Biochemist: The target is a GNAT family acetyltransferase from Bacillota, possibly just one domain of it.

Target sequence: MHFSTDSNIPLNQLVNLYNDVGWSNYTTNPTKLKEAIINSLHVLSLWENETLIGLIRTVGDGVSIIYIQDLLILKPFQNKGLGSQLLTTTLNK

Starting nanobody, numbered sequentially along the chain: QVQLVESGGGVVQAGGSLRLSCAASGSISRNSIMAWYRQAPGNVRRLVAAISSGGRIINYEDSVRGRFTISRDNAENTVSLQMNSLKPEDTAIYYCNVRNIYPGRLGAEESWGQGTQVTVSS

Computed backbone of the complex, before any changes:
Amino acid sequence: MHFSTDSNIPLNQLVNLYNDVGWSNYTTNPTKLKEAIINSLHVLSLWENETLIGLIRTVGDGVSIIYIQDLLILKPFQNKGLGSQLLTTTLNK
Amino acid sequence: QVQLVESGGGVVQAGGSLRLSCAASGSISRNSIMAWYRQAPGNVRRLVAAISSGGRIINYEDSVRGRFTISRDNAENTVSLQMNSLKPEDTAIYYCNVRNIYPGRLGAEESWGQGTQVTVSS
């Protein structure tokens, strides 16, 4: 299990994560979703091997406003503190 | 497509143990997630336990934590659920679930078994 700040995330992994949590409006245009992730202020992802387990991203100017736009964990792995780890790690940046 | 066959269900007295097994026929992605769900009569299907492809991320429903153990054998393409200290509340149809994520394919391929009945009598 490892964290990554690389915003270039494989499209199939993004689609799997967003669809799994029921955010299917975000995956109707997968290319637009990937572009949004790349253009985010901060991205932190949680991986096991090549499987995307979770993602947090922020938007804003990085000075006056930082908005947490997305915080997702695959449903089978929710409720074990992984979302809090993503949030805490991102806030320490 | 992956086809899943559950086994190991049955009738057991409260306090007893059962071991469920799920064999997958076909190709399982090395990025697969395996899980057990259960559905009691009149209720929705709910997660019991899930295990990641590397086996390092494991989740349990609170009511089974400490009593049930999920494991997987990637060489045999199986996922198992060891169920100890069984209670009447554990009575349900138990379903095996596999979610495959393939390179070059959008979304995940999800497969379900037909279910195996577990009945815990007092």

Structural biologist: All structures and binding effects here are model predictions, not experimental measurements.

Biochemist: What happens with S to H at binder position 52, in CDR2?

Structural biologist: It is predicted to stabilize the complex. The serine hydrogen-bonds to target E48 and touches F77, whereas histidine lies against E48 and T51 and hydrogen-bonds to T51. Nearby backbone bonds rearrange, and binder I33 reaches target P76. The ring may help by offering both packing surface and a polar partner. This becomes the running best.

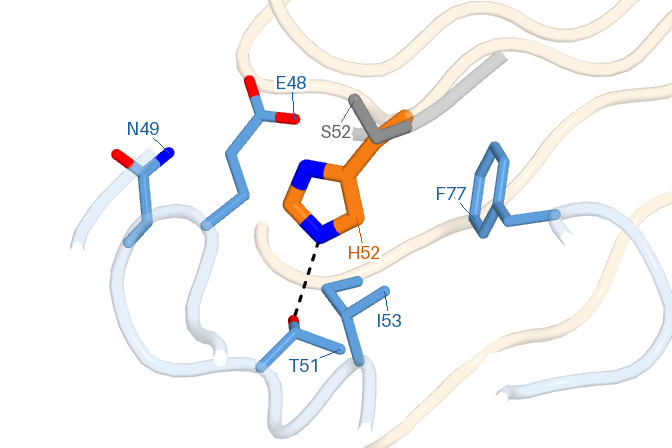
S to H at position 52 near target E48, T51 and F77, with the old side chain gray, the new one orange and target residues blue. The close-ups each come from a single predicted structure, whose polar contacts are dashed; the description keeps to bonds found in a majority of the models.

Biochemist: And G to Q at position 54, in the same loop?

Structural biologist: That mutant is far less likely to bind, by the model. The glycine only grazes target E48 and N49, and with glutamine no reliable pose emerges, so contacts cannot explain the drop. We keep glycine.

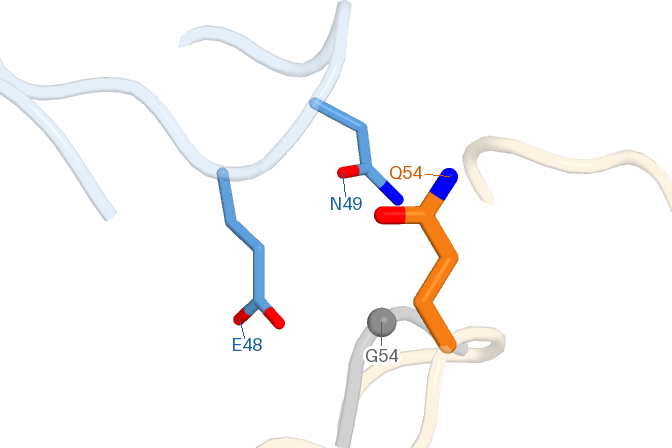
G to Q at position 54, overlaid on the earlier pose beside target E48 and N49.

Biochemist: What about I to Y at position 58 in CDR2, with L to P at position 106 in CDR3?

Structural biologist: The pair is predicted to destabilize the complex greatly. In the running best, I58 makes a backbone hydrogen bond to target K80, and L106 rests on target L11, N12 and V15. The mutant cannot be placed with confidence, and either change could be responsible.

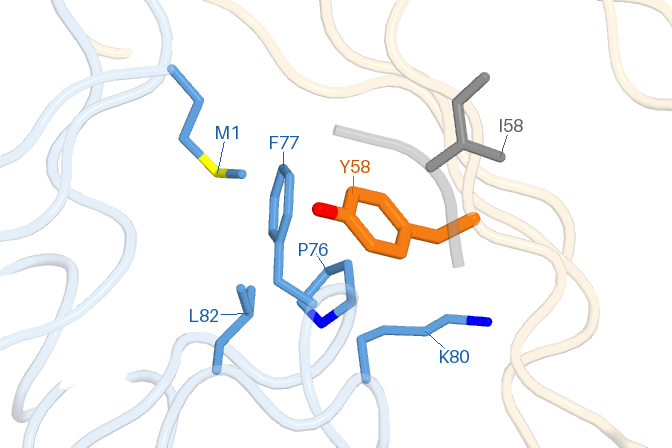
I to Y at position 58, with target P76, F77 and K80.

Biochemist: How does G to N at position 54 fare alongside Y to L at position 102?

Structural biologist: It is predicted to bind much more weakly, with no dependable pose. G54 has little contact to lose, and Y102, in CDR3, bonds to target N12 through its backbone, which leucine could also do. The cause stays unclear.

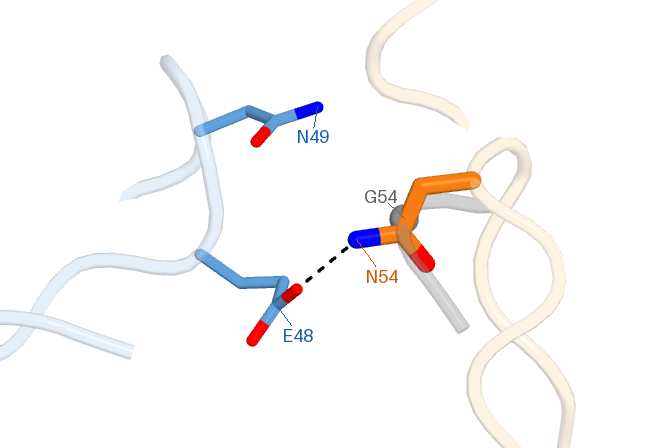
G to N at position 54, with target E48 and N49.

Biochemist: Take N to L at position 59 and Y to N at position 102.

Structural biologist: By the model, binding becomes far less likely, and the pose is uncertain. N59, in CDR2, hydrogen-bonds to the target backbone at P76 and Q78 while lying against F77 and K80. A leucine side chain cannot make those bonds, a plausible cost, though replacing Y102 may also matter.

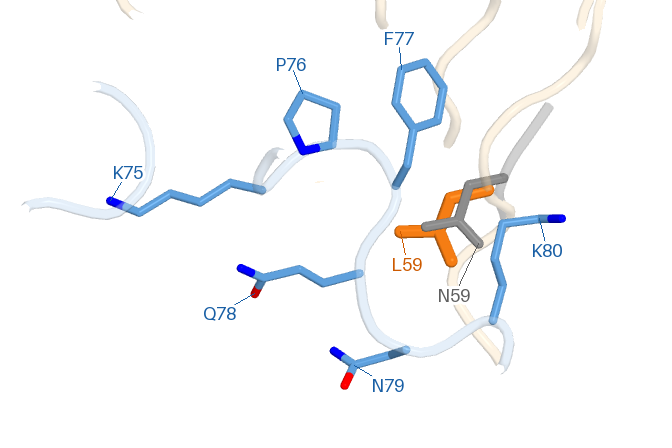
N to L at position 59, overlaid on the earlier pose near target P76, F77, Q78 and K80.

Biochemist: What does I to N at position 101 do?

Structural biologist: It is predicted to destabilize the complex severely. This CDR3 isoleucine leans on N16 in a target helix. With no trustworthy pose for the mutant, I cannot say what asparagine does there. The running best still carries only the H52 change.

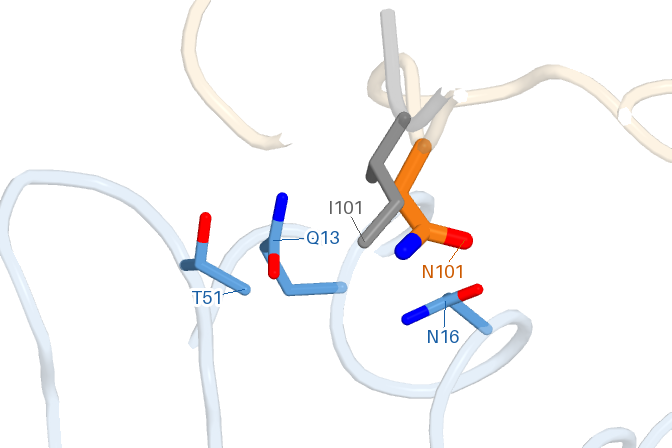
I to N at position 101, overlaid on the earlier pose near target Q13 and N16.

Biochemist: And I to L at position 57 together with I to N at position 101?

Structural biologist: This mutant is predicted to bind more tightly. L57, in CDR2, covers the same target residues as isoleucine, M1, E48, I53 and F77, although the loop loses backbone bonds to E48. N101 stays against target N16 and adds hydrogen bonds to N12 and Q13, fitting that polar helix face.

Since N101 alone fares poorly, leucine makes the difference in this setting, perhaps by seating the binder so those bonds can form. Both changes enter the running best.

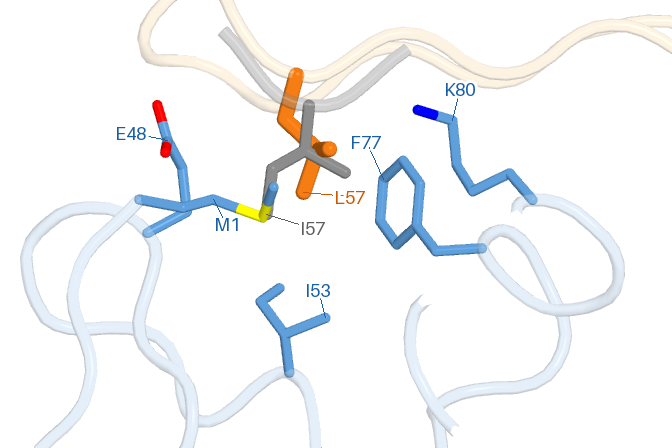
I to L at position 57, with target M1, E48, I53 and F77.

Biochemist: What about A to G at position 50, in CDR2?

Structural biologist: The model makes it less likely to bind. Alanine's methyl group sits against target P76 and F77, while glycine scarcely reaches F77. Removing it probably leaves a gap over this hydrophobic patch, so alanine stays.

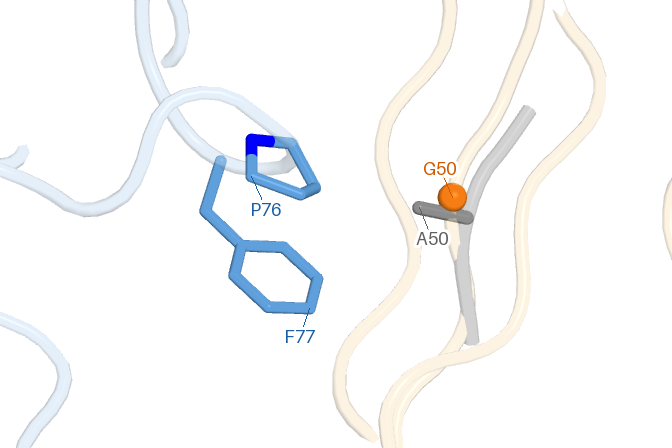
A to G at position 50, with target P76 and F77.

Biochemist: How about G to N at position 107, in CDR3?

Structural biologist: That is predicted to stabilize the complex. Glycine brushes target V15, and asparagine only brushes V15 and N19. Meanwhile, binder R99 gives up its salt bridge to target D20 and its contact with P76, and hydrogen-bonds to N16. The benefit may be indirect, through loop shape. N107 joins the running best.

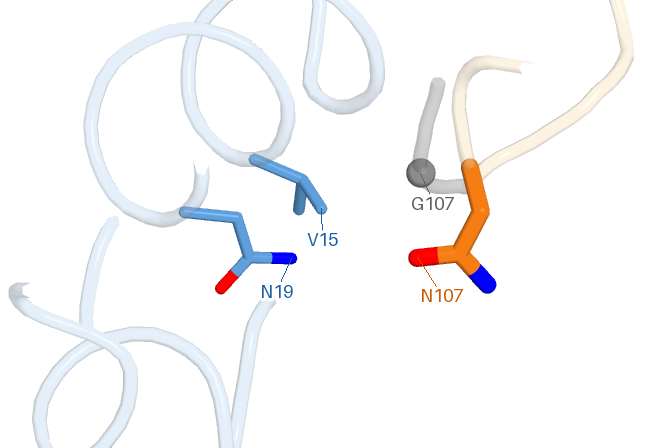
G to N at position 107, with target V15 and N19.

Biochemist: Now N to Q at position 59, with P to D at position 103?

Structural biologist: Predicted binding is much weaker, and no convincing pose appears. Glutamine keeps the amide but may be too long for N59's bonds to the target backbone. P103, in CDR3, hardly meets target N12, but aspartate adds charge and flexibility. I cannot separate the two effects.

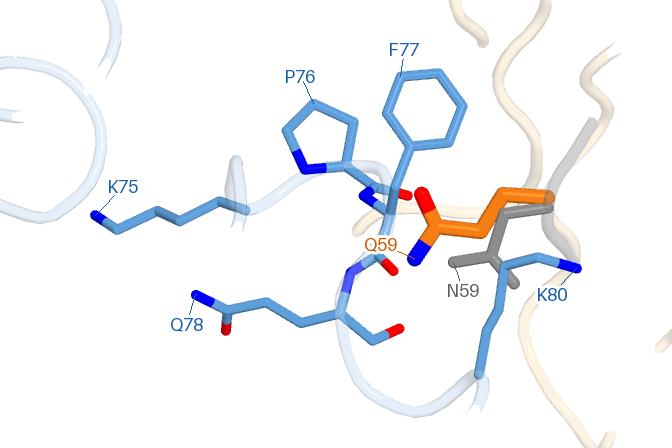
N to Q at position 59, overlaid on the earlier pose near target P76, F77, Q78 and K80.

Biochemist: And P to A at position 103?

Structural biologist: It is about as likely to bind as the running best, by the model. Both residues just skim target N12, so the proline ring seems dispensable. With nothing gained, the change is not kept.

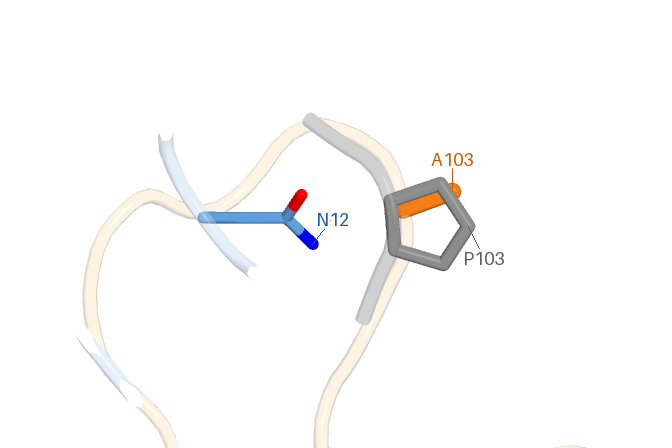
P to A at position 103, with target N12.

Biochemist: What comes of I to F at position 33 and L to I at position 57?

Structural biologist: Together they are predicted to destabilize the complex sharply, leaving the pose unresolved. I33, in CDR1, sits on target P76 and F77, where phenylalanine might be too bulky. But the mutant also removes L57 from the neighboring target I53 and F77, so neither change can take the blame alone.

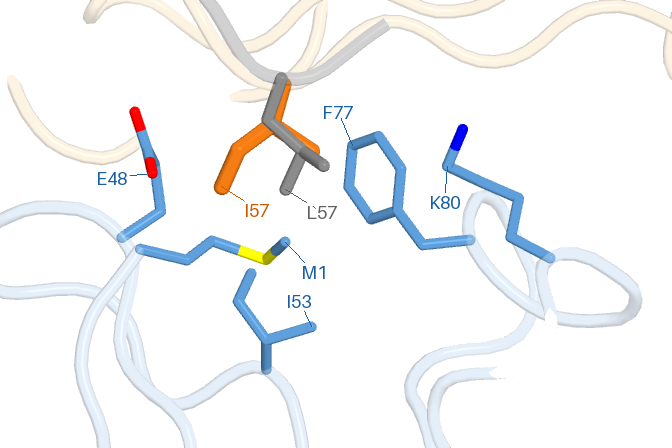
L to I at position 57, overlaid on the earlier pose near target M1, E48, I53 and F77.

Biochemist: Suppose we pair H to T at position 52 with L to I at position 57.

Structural biologist: The mutant is predicted to bind far more weakly. T52 contacts target E48 and F77, hydrogen-bonding to E48, but loses histidine's hold on T51. I57 touches the same residues as leucine. Binder I33 leaves target P76, and binder N101 loses its bond to Q13. New CDR2 backbone bonds to E48 apparently do not compensate.

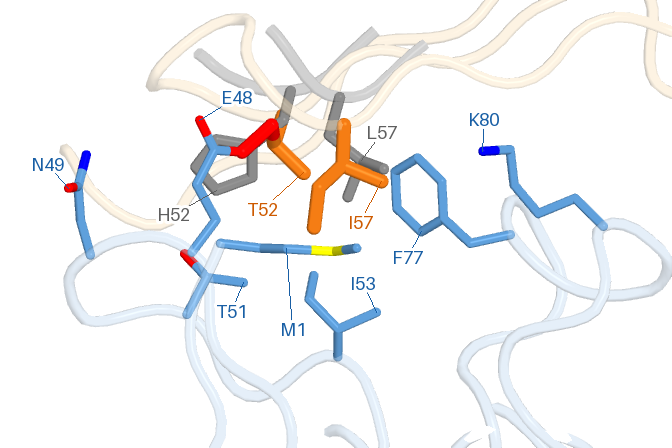
L to I at position 57 and H to T at position 52, with target E48, T51, I53 and F77.

Biochemist: What about G to Q at position 54 with P to A at position 103?

Structural biologist: Predicted stability is essentially unchanged. Q54 merely grazes target N49, as A103 does target N12. Binder R56 loses its salt bridge to target E48, while R56 and L57 gain backbone bonds to it. Glutamine's earlier penalty therefore seems to depend on the surrounding sequence. Neither change is kept.

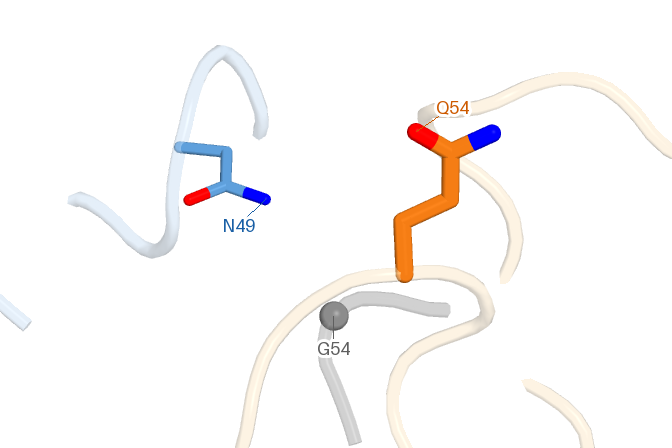
G to Q at position 54, with target N49.

Biochemist: And H to T at position 52 with Y to R at position 102?

Structural biologist: This one is less likely to bind, by the model. T52 again touches target E48 and F77 without holding T51, and R102 loses the backbone bond to target N12. Both T52 mutants also lose the contacts from I33 to target P76 and from N101 to target Q13. That suggests histidine helps position the binder, though each has a second change.

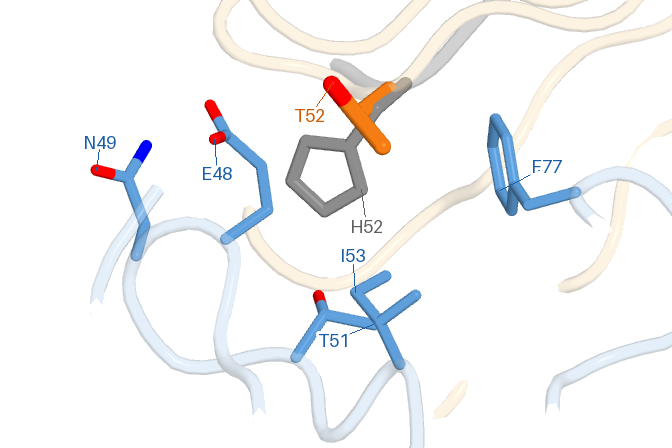
H to T at position 52, with target E48, T51 and F77.

Biochemist: How do R to H at position 99 and N to I at position 101 fare?

Structural biologist: They are predicted to bind about as tightly as the running best, which stays. H99 preserves arginine's hydrogen bond to target N16. I101 still rests on N16 but cannot bond to N12 or Q13. Those bonds may be optional, unless histidine offsets their loss.

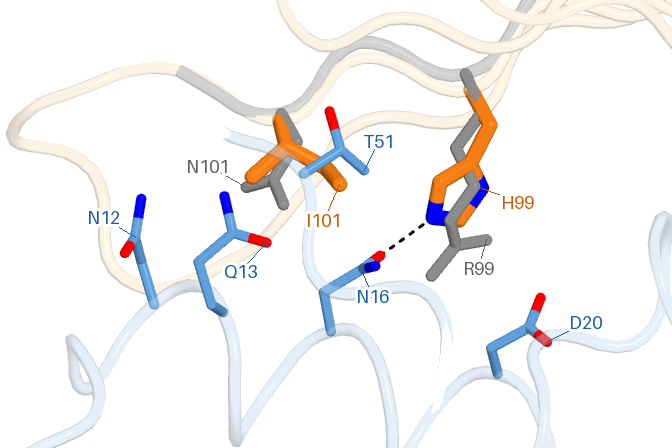
N to I at position 101 and R to H at position 99, with target N12, Q13, N16 and D20.

Biochemist: What does G to L at position 54 do?

Structural biologist: It is predicted to destabilize the complex markedly. The pose shifts, leaving leucine faintly touching target L91 instead of N49, and binder R56 loses its salt bridge to target E48. Glutamine can be tolerated here, so size alone is an unlikely cause. A greasy side chain may suit this polar edge poorly.

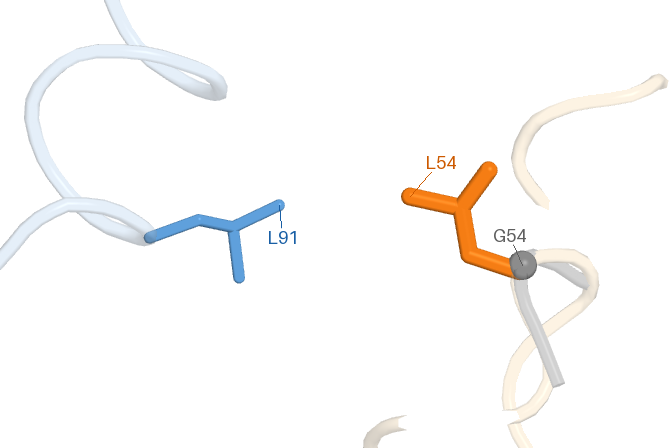
G to L at position 54 near target L91, with the old binder overlaid on the new pose.

Biochemist: And I to Q at position 58?

Structural biologist: The predicted likelihood of binding hardly moves. The backbone bond to target K80 gives way to glancing contact with F77 and K80, and binder N101 loses its bond to target Q13. Neither bond appears essential, but with no gain, isoleucine stays.

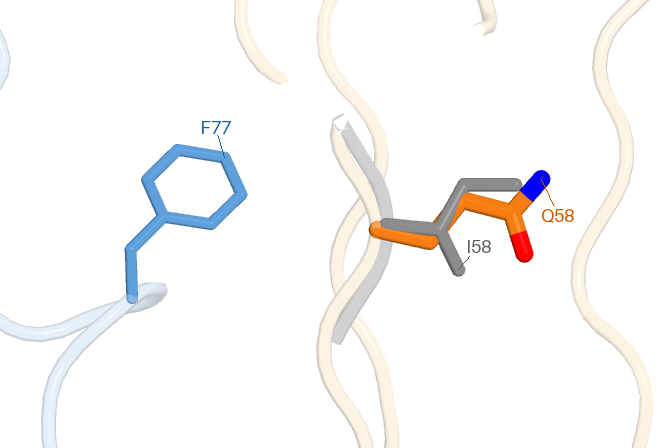
I to Q at position 58, with target F77.

Biochemist: What about I to T at position 33 with L to P at position 106?

Structural biologist: That mutant is predicted to bind much more weakly. T33 still meets target P76 and F77, but is smaller and more polar. P106 keeps target V15 and gains a backbone bond to N16, yet loses L11. Binder A50 parts from target F77, N101 no longer rests on N16, and R99 returns from N16 to D20. Poorer hydrophobic packing could explain it, from either change.

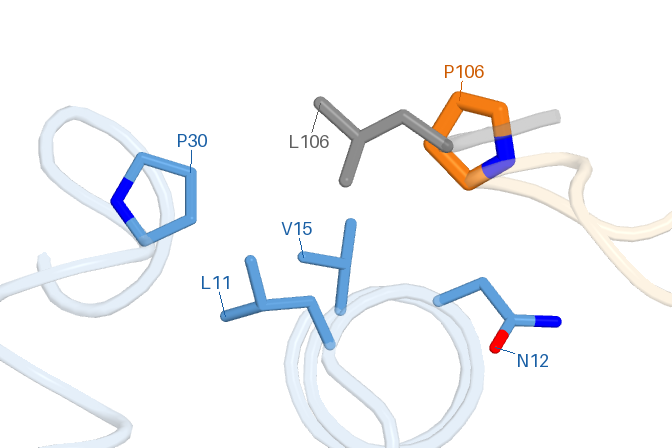
L to P at position 106, with target L11, N12 and V15.

Biochemist: Which design is best overall?

Structural biologist: The one combining S to H at position 52, I to L at position 57, I to N at position 101 and G to N at position 107. It is predicted to bind far more tightly than the start, with moderate confidence in the interface.

Final sequence: QVQLVESGGGVVQAGGSLRLSCAASGSISRNSIMAWYRQAPGNVRRLVAAIHSGGRLINYEDSVRGRFTISRDNAENTVSLQMNSLKPEDTAIYYCNVRNNYPGRLNAEESWGQGTQVTVSS

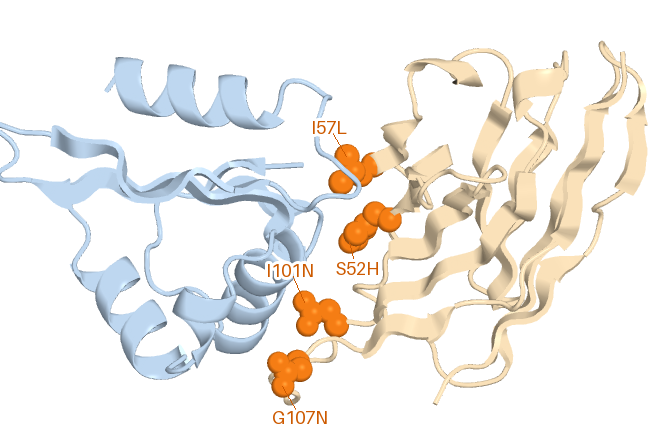
The final complex, with the target pale blue, the binder pale orange and side chains that differ from the start as orange spheres.

Biochemist: So what does this target want from a binder?

Structural biologist: The predictions favor hydrophobic cover for target P76 and F77, supplied by binder I33, framework L47, A50 and L57, which also reaches target I53. Around that patch they favor polar partners: binder H52 and N31 for target T51, R56 for E48, and N59 for the backbone of P76 and Q78.

Along the target helix, they favor binder L106 against L11 and V15, a hydrogen-bonding side chain at 99 for N16, and asparagine at 107. Binder N101 does well alongside L57, while 58 and 103 allow some variation.

They disfavor glycine at 50 and leucine at 54. Replacing I33, H52, L57, N59, Y102 or L106 also looks risky, though that evidence comes from paired changes. Since one change can fare differently in different backgrounds, combinations need judging as a whole.